Designing a minibinder for the transcriptional regulator YfaX

YfaX is a transcriptional regulator from Gammaproteobacteria, and the sequence here may be one domain of it. The site combines an exposed beta strand, the largely hydrophobic helix surfaces beside it, and nearby loops.

Target sequence: MRSHEGKSLSLYRSGIGKCLLAWQPAAVQQSIIEELVWEQMTPTTITHPQRLYEELARIRRQGWSYDNGEDYADVRCVAAPVFNANNELTAAISVVGTRLQINEEYRDYLAGKAIACARDISRLLGWKSPFDLQAS

Starting binder: MSLKEKIKKIYKKYLKEINKIAVLILLKSAKSEEEREELKKLIKERIKKFFNVPLQIDDIIVN

Predicted starting complex, target first:
């Protein structure tokens, strides 16, 4: 994986980074995770490969990613994936706030909004999910 | 209440909302810079619809 012309992005300590990684093929996930340099930035930072794999699986199951102060202790982040017509990850959106702005209840509200927004964008890009057949 | 105080109260109300959204776009997902800019624009417009508040939107582009 390469980062060009953007800010430095942590793949294991940020909501948007974990969101990106969660939708990579398993071989790509493994390749990236094996090369990570683990650093404990806060008490909640994930610093072990197995814990990160478990987190990525949770993200895929629930459809959104949460940064629980893993890079900066006072920062909270909710991220959701955007897919294209080929069901490939093409973008992600992330809603960022402080620990005081995003408690657990507001987090769930924001996750719903972020998922809805990301799904709306995905559909404009031609994405069709299995659940779209049931939505009407 | 003065106009200045009314403005502060309205501004403070919007600060209770989330005030930053980051957008990451995978460069490999678009075939041209024009397509990436169109995707970025689309995403920003839809974000404004769903959150309906003045927000700072930061772009993050990853190859």
């Amino acid at each position: 994986m390469r980062s060009h012309e953007g800010k430095s992005l942590s793949l294991y300590r940020s909501g948007i980074g974990k969101c990106l990684l969660a939708w990579q093929p398993a071989a790509v996930q493994q390749s990236i995770i094996e090369e990570l340099v683990w650093e404990q930035m806060t008490p909640t930072t994930i610093t072990h490969p197995q814990r990160l794999y478990e987190e990525l699986a949770r993200i895929r199951r629930q459809g959104w990613s949460y940064d629980n102060g893993e890079d900066y202790a006072d920062v909270r982040c909710v991220a959701a994936p955007v897919f294209n017509a080929n069901n490939e990850l093409t973008a992600a959106i992330s809603v960022v706030g402080t620990r005081l702005q995003i408690n657990e209840e507001y987090r769930d509200y924001l996750a719903g909004k972020a998922i809805a927004c990301a799904r709306d964008i995905s559909r404009l890009l031609g994405w069709k999910s299995p659940f779209d057949l049931q939505a009407s | 209440m003065s106009l200045k105080e009314k403005i502060k109260k309205i501004y403070k109300k919007y600060l209770k909302e989330i005030n930053k959204i980051a957008v990451l776009i995978l460069l490999k997902s678009a075939k041209s810079e024009e397509e990436r800019e169109e995707l970025k624009k689309l995403i920003k417009e839809r974000i404004k619809k769903f959150f309906n508040v003045p927000l700072q939107i930061d772009d993050i582009i990853v190859n």

The 63-residue binder pairs its first strand with the target strand running from T90 to V96, while its second helix lies along the target helix from K113 to L125. All structures and binding changes here are computed, with no laboratory measurement. Each candidate is made from the best design so far, called the reference, and compared with it.

Q: Binder Y14, in the first helix, has no steady target contact, while loop residue I18 touches target Q101, I102 and Y106. What do Y14I and I18V do together?

A: Computed binding goes up, and this candidate becomes the reference. In a shifted pose, I14 rests on target V96 and G97, and V18 makes a backbone hydrogen bond with Q101. Binder Y11 gains packing on target Y72, V75 and V96. The new packing may outweigh the loss of several bonds between the strands, but neither replacement can be credited alone.

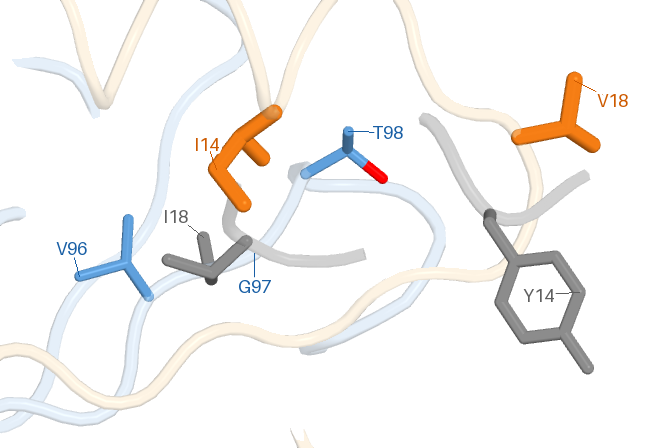
Y14I and I18V near target V96, G97 and T98, with the old binder laid onto the new pose, old side chains gray, new ones orange and target residues blue. These views use one predicted model apiece and draw its polar contacts as dashes; the text follows the consensus of the predictions, so the two can differ.

Q: Binder F50, in the second helix, lies against target A116, C117 and D120 and has a backbone hydrogen bond with K113. How does F50Y fare?

A: It is a better predicted binder and is carried forward. Tyrosine keeps those contacts and adds a hydrogen bond to target D120, so its hydroxyl probably suits this border between hydrophobic surface and charge. The pose also shifts, and binder N19 and K20 pair with the backbone of target V96.

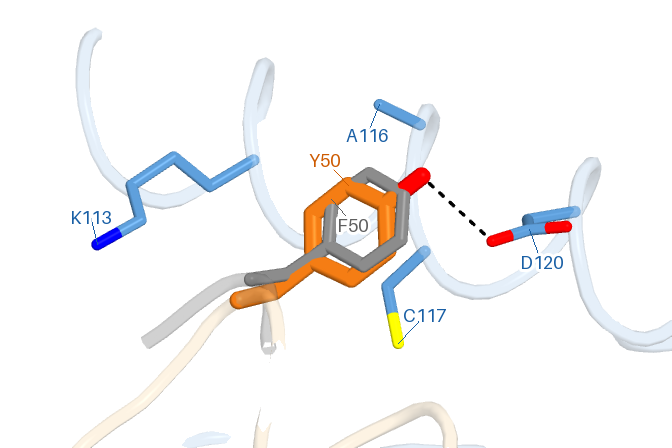
F50Y beside target K113, A116, C117 and D120.

Q: Binder K4, in the first helix, touches target L11 and forms a salt bridge with target E35. Binder strand residue L26 contacts target L20 and bonds to T90 through its backbone. What follows from K4E with L26S?

A: The pair is expected to hurt, so the reference stays. As the pose shifts, E4 touches target L9, S26 pairs with A92, and the backbone bonds to V96 disappear. Losing either the salt bridge or the leucine's hydrophobic contact could be responsible.

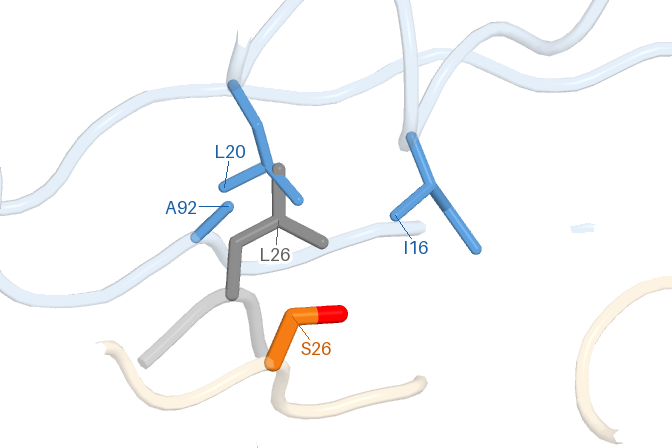
L26S near target I16, L20 and A92, with the old binder laid onto the new pose.

Q: In the binder strand, I21 sits against target V95. What happens with I21R?

A: Computed binding drops sharply, and the replacement is set aside. Arginine reaches to target Y106 instead, and the shifted strand loses its bonds to V96 and S94. A long, charged side chain probably cannot settle on the hydrophobic spot that isoleucine covers.

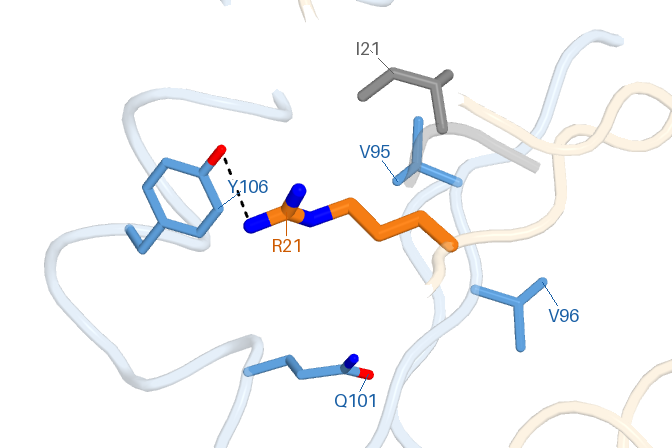
I21R among target V95, V96, Q101 and Y106, with the old binder laid onto the new pose.

Q: Binder R46, in the second helix, forms a salt bridge with target D120 and leans on I121 and L124. What does R46A do?

A: This candidate is a far poorer predicted binder and is dropped. Alanine retains only the contact with target I121, and the binder strand slips into a different pairing. Arginine seems to hold the helix in place with both its charged tip and its long hydrocarbon stem.

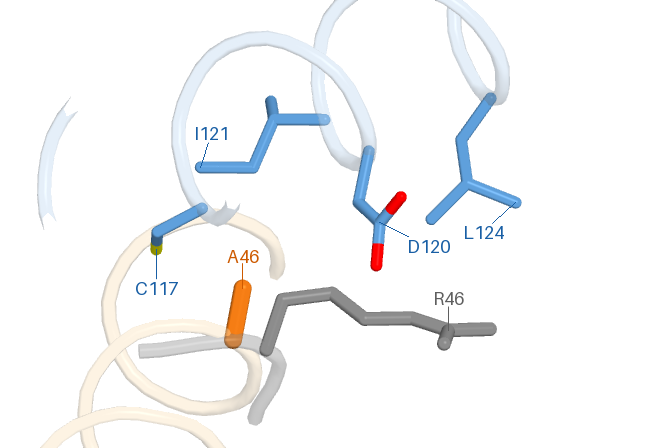
R46A facing target C117, D120, I121 and L124.

Q: Binder V53, in the loop after the second helix, makes no consistent contact with the target. Does V53M matter?

A: It is expected to help, and it joins the reference. Methionine touches target V95, which binder I21 also contacts. Its longer, flexible side chain likely reaches hydrophobic surface that valine cannot.

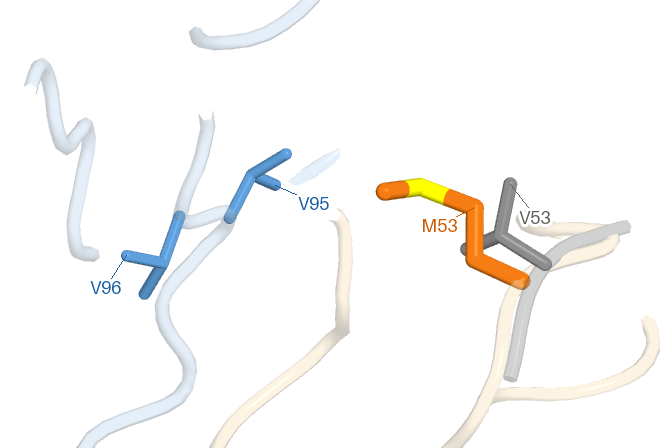
V53M near target V95 and V96.

Q: Binder strand residue K20 pairs its backbone with target V96. How does K20Y compare?

A: Computed binding goes down, so lysine stays. Tyrosine keeps the bond and adds packing on target V96, but binder K4 loses target L9, and binder Y11 loses S10 and S14. These losses along the first helix may outweigh the local gain.

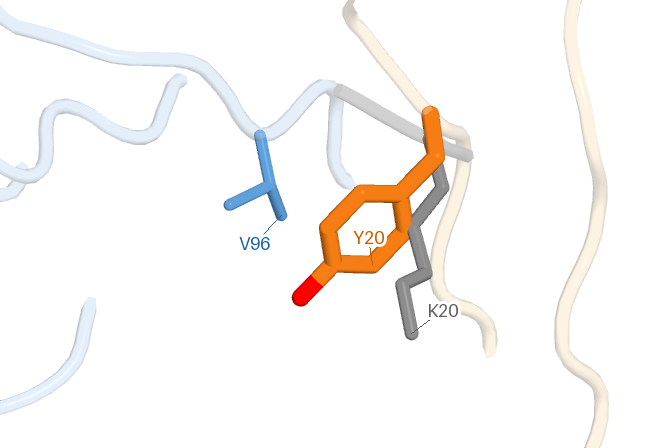
K20Y beside target V96.

Q: Binder L42, in the second helix, touches target L124. What is the effect of L42R?

A: Predicted binding is about the same, and the reference is unchanged. Arginine still touches target L124, presumably with its stem standing in for leucine while its charge remains in water.

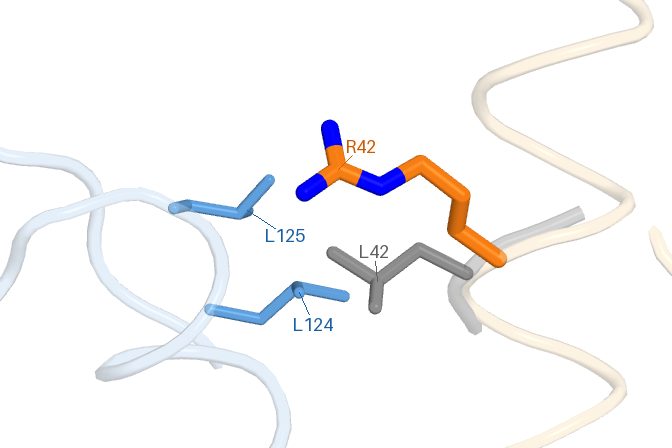
L42R next to target L124 and L125.

Q: In the binder strand, N19 pairs with target V96 and touches Q101, while L26 makes backbone hydrogen bonds with T90. What comes of N19L with L26E?

A: The combination is expected to hurt greatly and is not kept. L19 lies against target Q101, I102 and Y106 but gives up the V96 bond, whereas E26 keeps its T90 bonds. The pose shifts and the first helix loses contacts. Leucine may draw the strand end away, or glutamate may be uncomfortable near hydrophobic surface; the two effects cannot be separated.

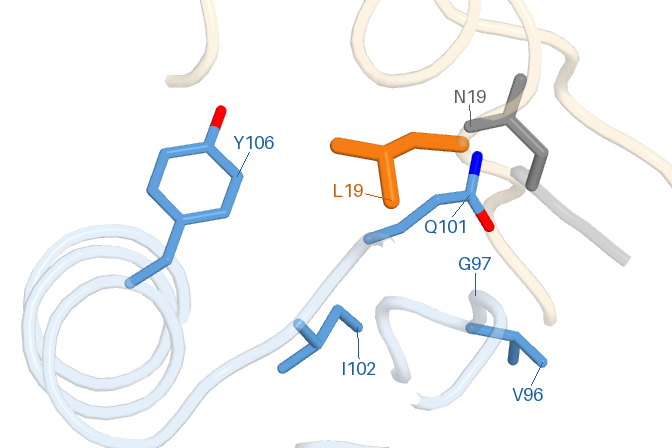
N19L among target V96, G97, Q101, I102 and Y106.

Q: Binder K4 now touches target L9, and binder strand residue K28 forms a salt bridge with target E88. How do K4Q and K28I fare together?

A: They give a poorer predicted binder, and both lysines stay. Q4 touches target L9 and S10, while I28 nestles against L20, L89, T90 and A91 and pairs with the T90 backbone. That packing may not repay the lost salt bridge, or the hydrogen bond from binder Y11 to target D71 that breaks as the pose shifts.

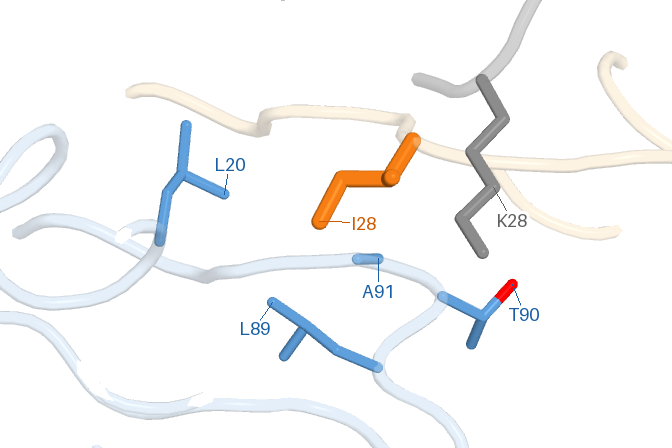
K28I near target L20, L89, T90 and A91, with the old binder laid onto the new pose.

Q: Binder strand residue I25 only grazes target T90 and A91. What does I25L change?

A: Computed binding holds roughly level, so isoleucine remains. Leucine makes a steadier contact with target A91, but exchanging similar hydrophobic side chains at this lightly engaged position seems to matter little.

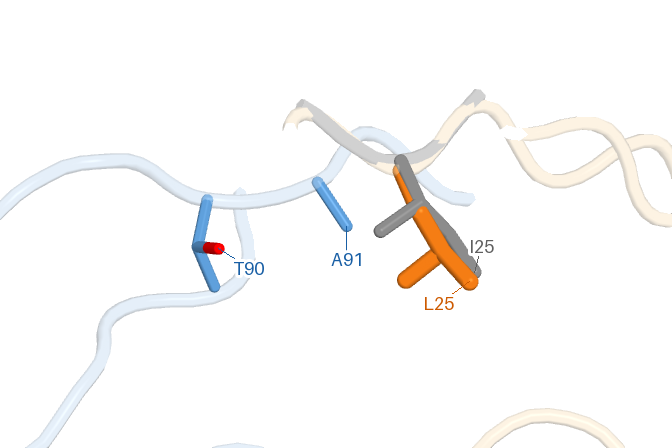
I25L beside target T90 and A91.

Q: With binder K4 on target L9 and binder I25 at the fringe of target T90 and A91, what do K4M and I25Q do?

A: Computed binding falls steeply, and the candidate is discarded. Its placement on the target is too uncertain for contacts to explain the result, and neither replacement can be singled out.

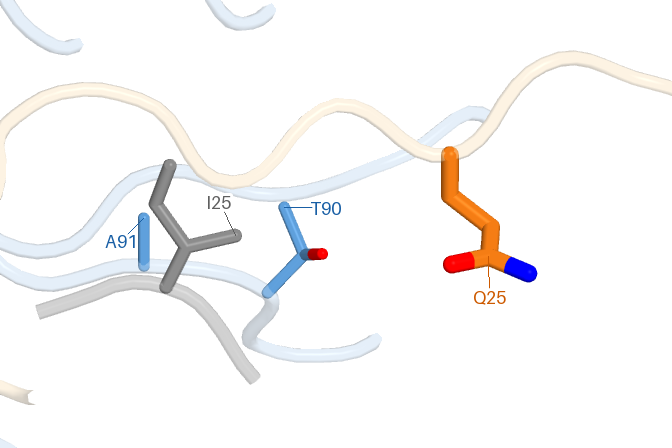
I25Q near target T90 and A91, with the candidate laid onto the reference pose.

Q: Binder strand residue L24 rests on target I16 and pairs with the backbone of A92. What about L24Y?

A: It is expected to hurt, and leucine is retained. Tyrosine preserves both interactions, and binder V18 and L26 gain packing, but binder K4 and Y11 lose contacts with target L9, S10 and S14. The larger ring may crowd the space beside that target loop.

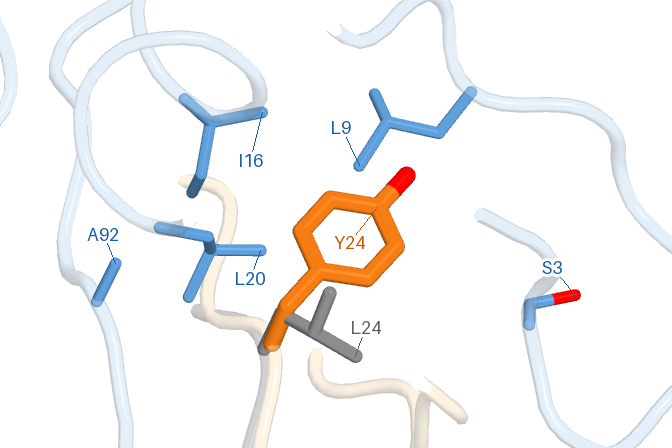
L24Y among target S3, L9, I16, L20 and A92.

Q: Binder N19 bonds to the backbone of target V96 and touches Q101, while binder I43, in the second helix, meets target I121. How does N19Q with I43L compare?

A: This is a poorer predicted binder, so neither replacement is kept. L43 still meets target I121 and Q19 still touches Q101, but the latter's V96 bond is gone, as is a bond from binder L26 to target T90. Looser strand pairing is a plausible cause, though I43L may contribute.

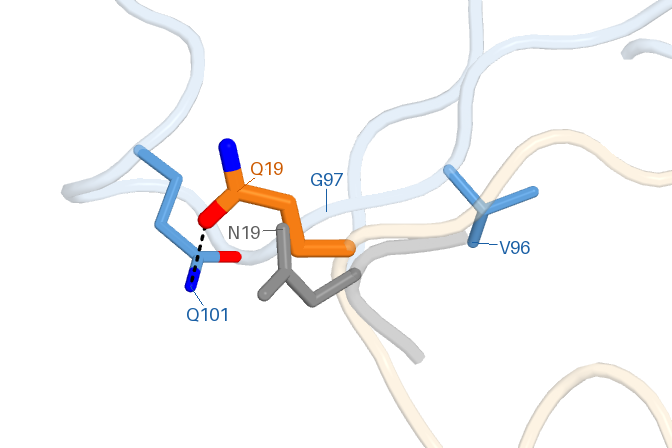
N19Q near target V96, G97 and Q101.

Q: Binder V23, in the middle of the strand, contacts target I93. What happens with V23Y?

A: Computed binding goes down by a large margin, and valine stays. The binder adopts a different pose, in which tyrosine has no stable target contact. The ring is probably too big for the space valine fills.

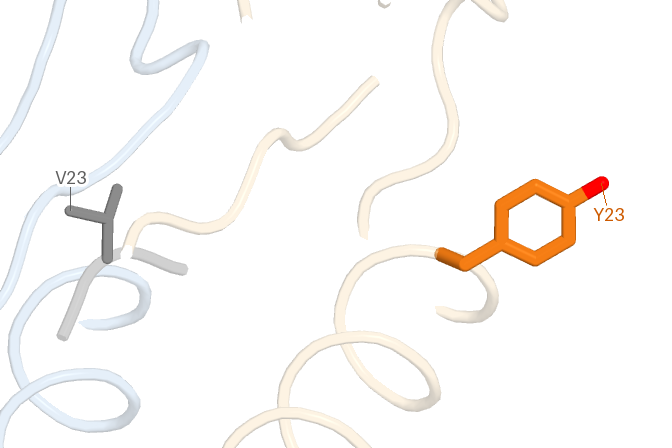
V23Y with the old binder laid onto the new pose and no target residue close enough to draw.

Q: Binder strand residue A22 makes backbone hydrogen bonds with target S94. What is the effect of A22Q?

A: The replacement is expected to hurt, and the reference stands. Glutamine keeps the strand pairing but loses the additional bond to target S94. Binder L26 gains target L89, while binder K4 and Y11 lose target L9 and S10. A small side chain here may let the first helix sit closer.

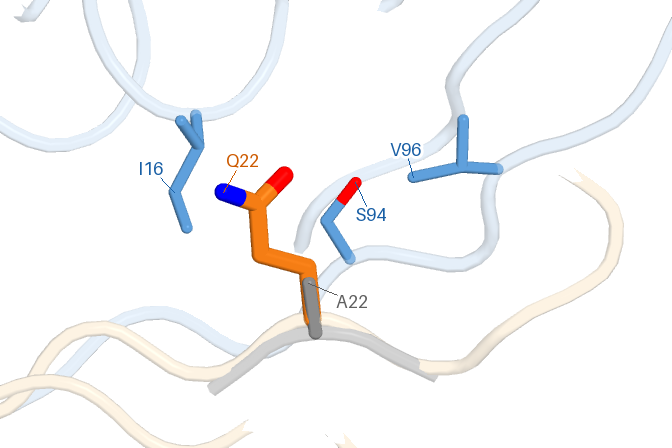
A22Q near target I16, S94 and V96.

The best design overall carries Y14I, I18V, F50Y and V53M, and is a far better predicted binder than the start, with a confidently modelled interface.

Final binder: MSLKEKIKKIYKKILKEVNKIAVLILLKSAKSEEEREELKKLIKERIKKYFNMPLQIDDIIVN

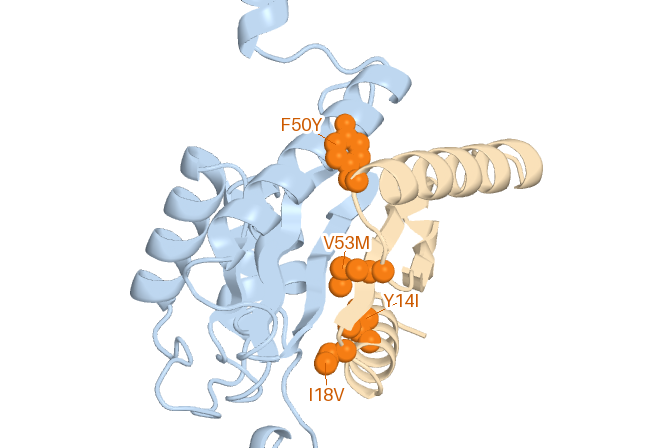
The whole final complex, with the target pale blue, the binder pale orange and side chains that differ from the start as orange spheres.

The predictions favor a binder strand whose backbone, at positions 19, 20, 22, 24 and 26, pairs with target V96, S94, A92 and T90. Along it they prefer compact nonpolar side chains: binder I21 on target V95, alanine at 22, V23 on target I93 and L24 on target I16. Arginine at 21, glutamine at 22 and tyrosine at 20, 23 or 24 are best avoided.

Against the target helix, they favor side chains that both pack and engage target D120, as binder R46 and Y50 do, while position 42 accepts leucine or arginine. Around the strand they favor a hydrophobic residue at 53 long enough to reach target V95, and the binder pair I14 and V18 over target V96. Extra local packing is generally not favored when it costs the binder's first helix its contacts with the target loops.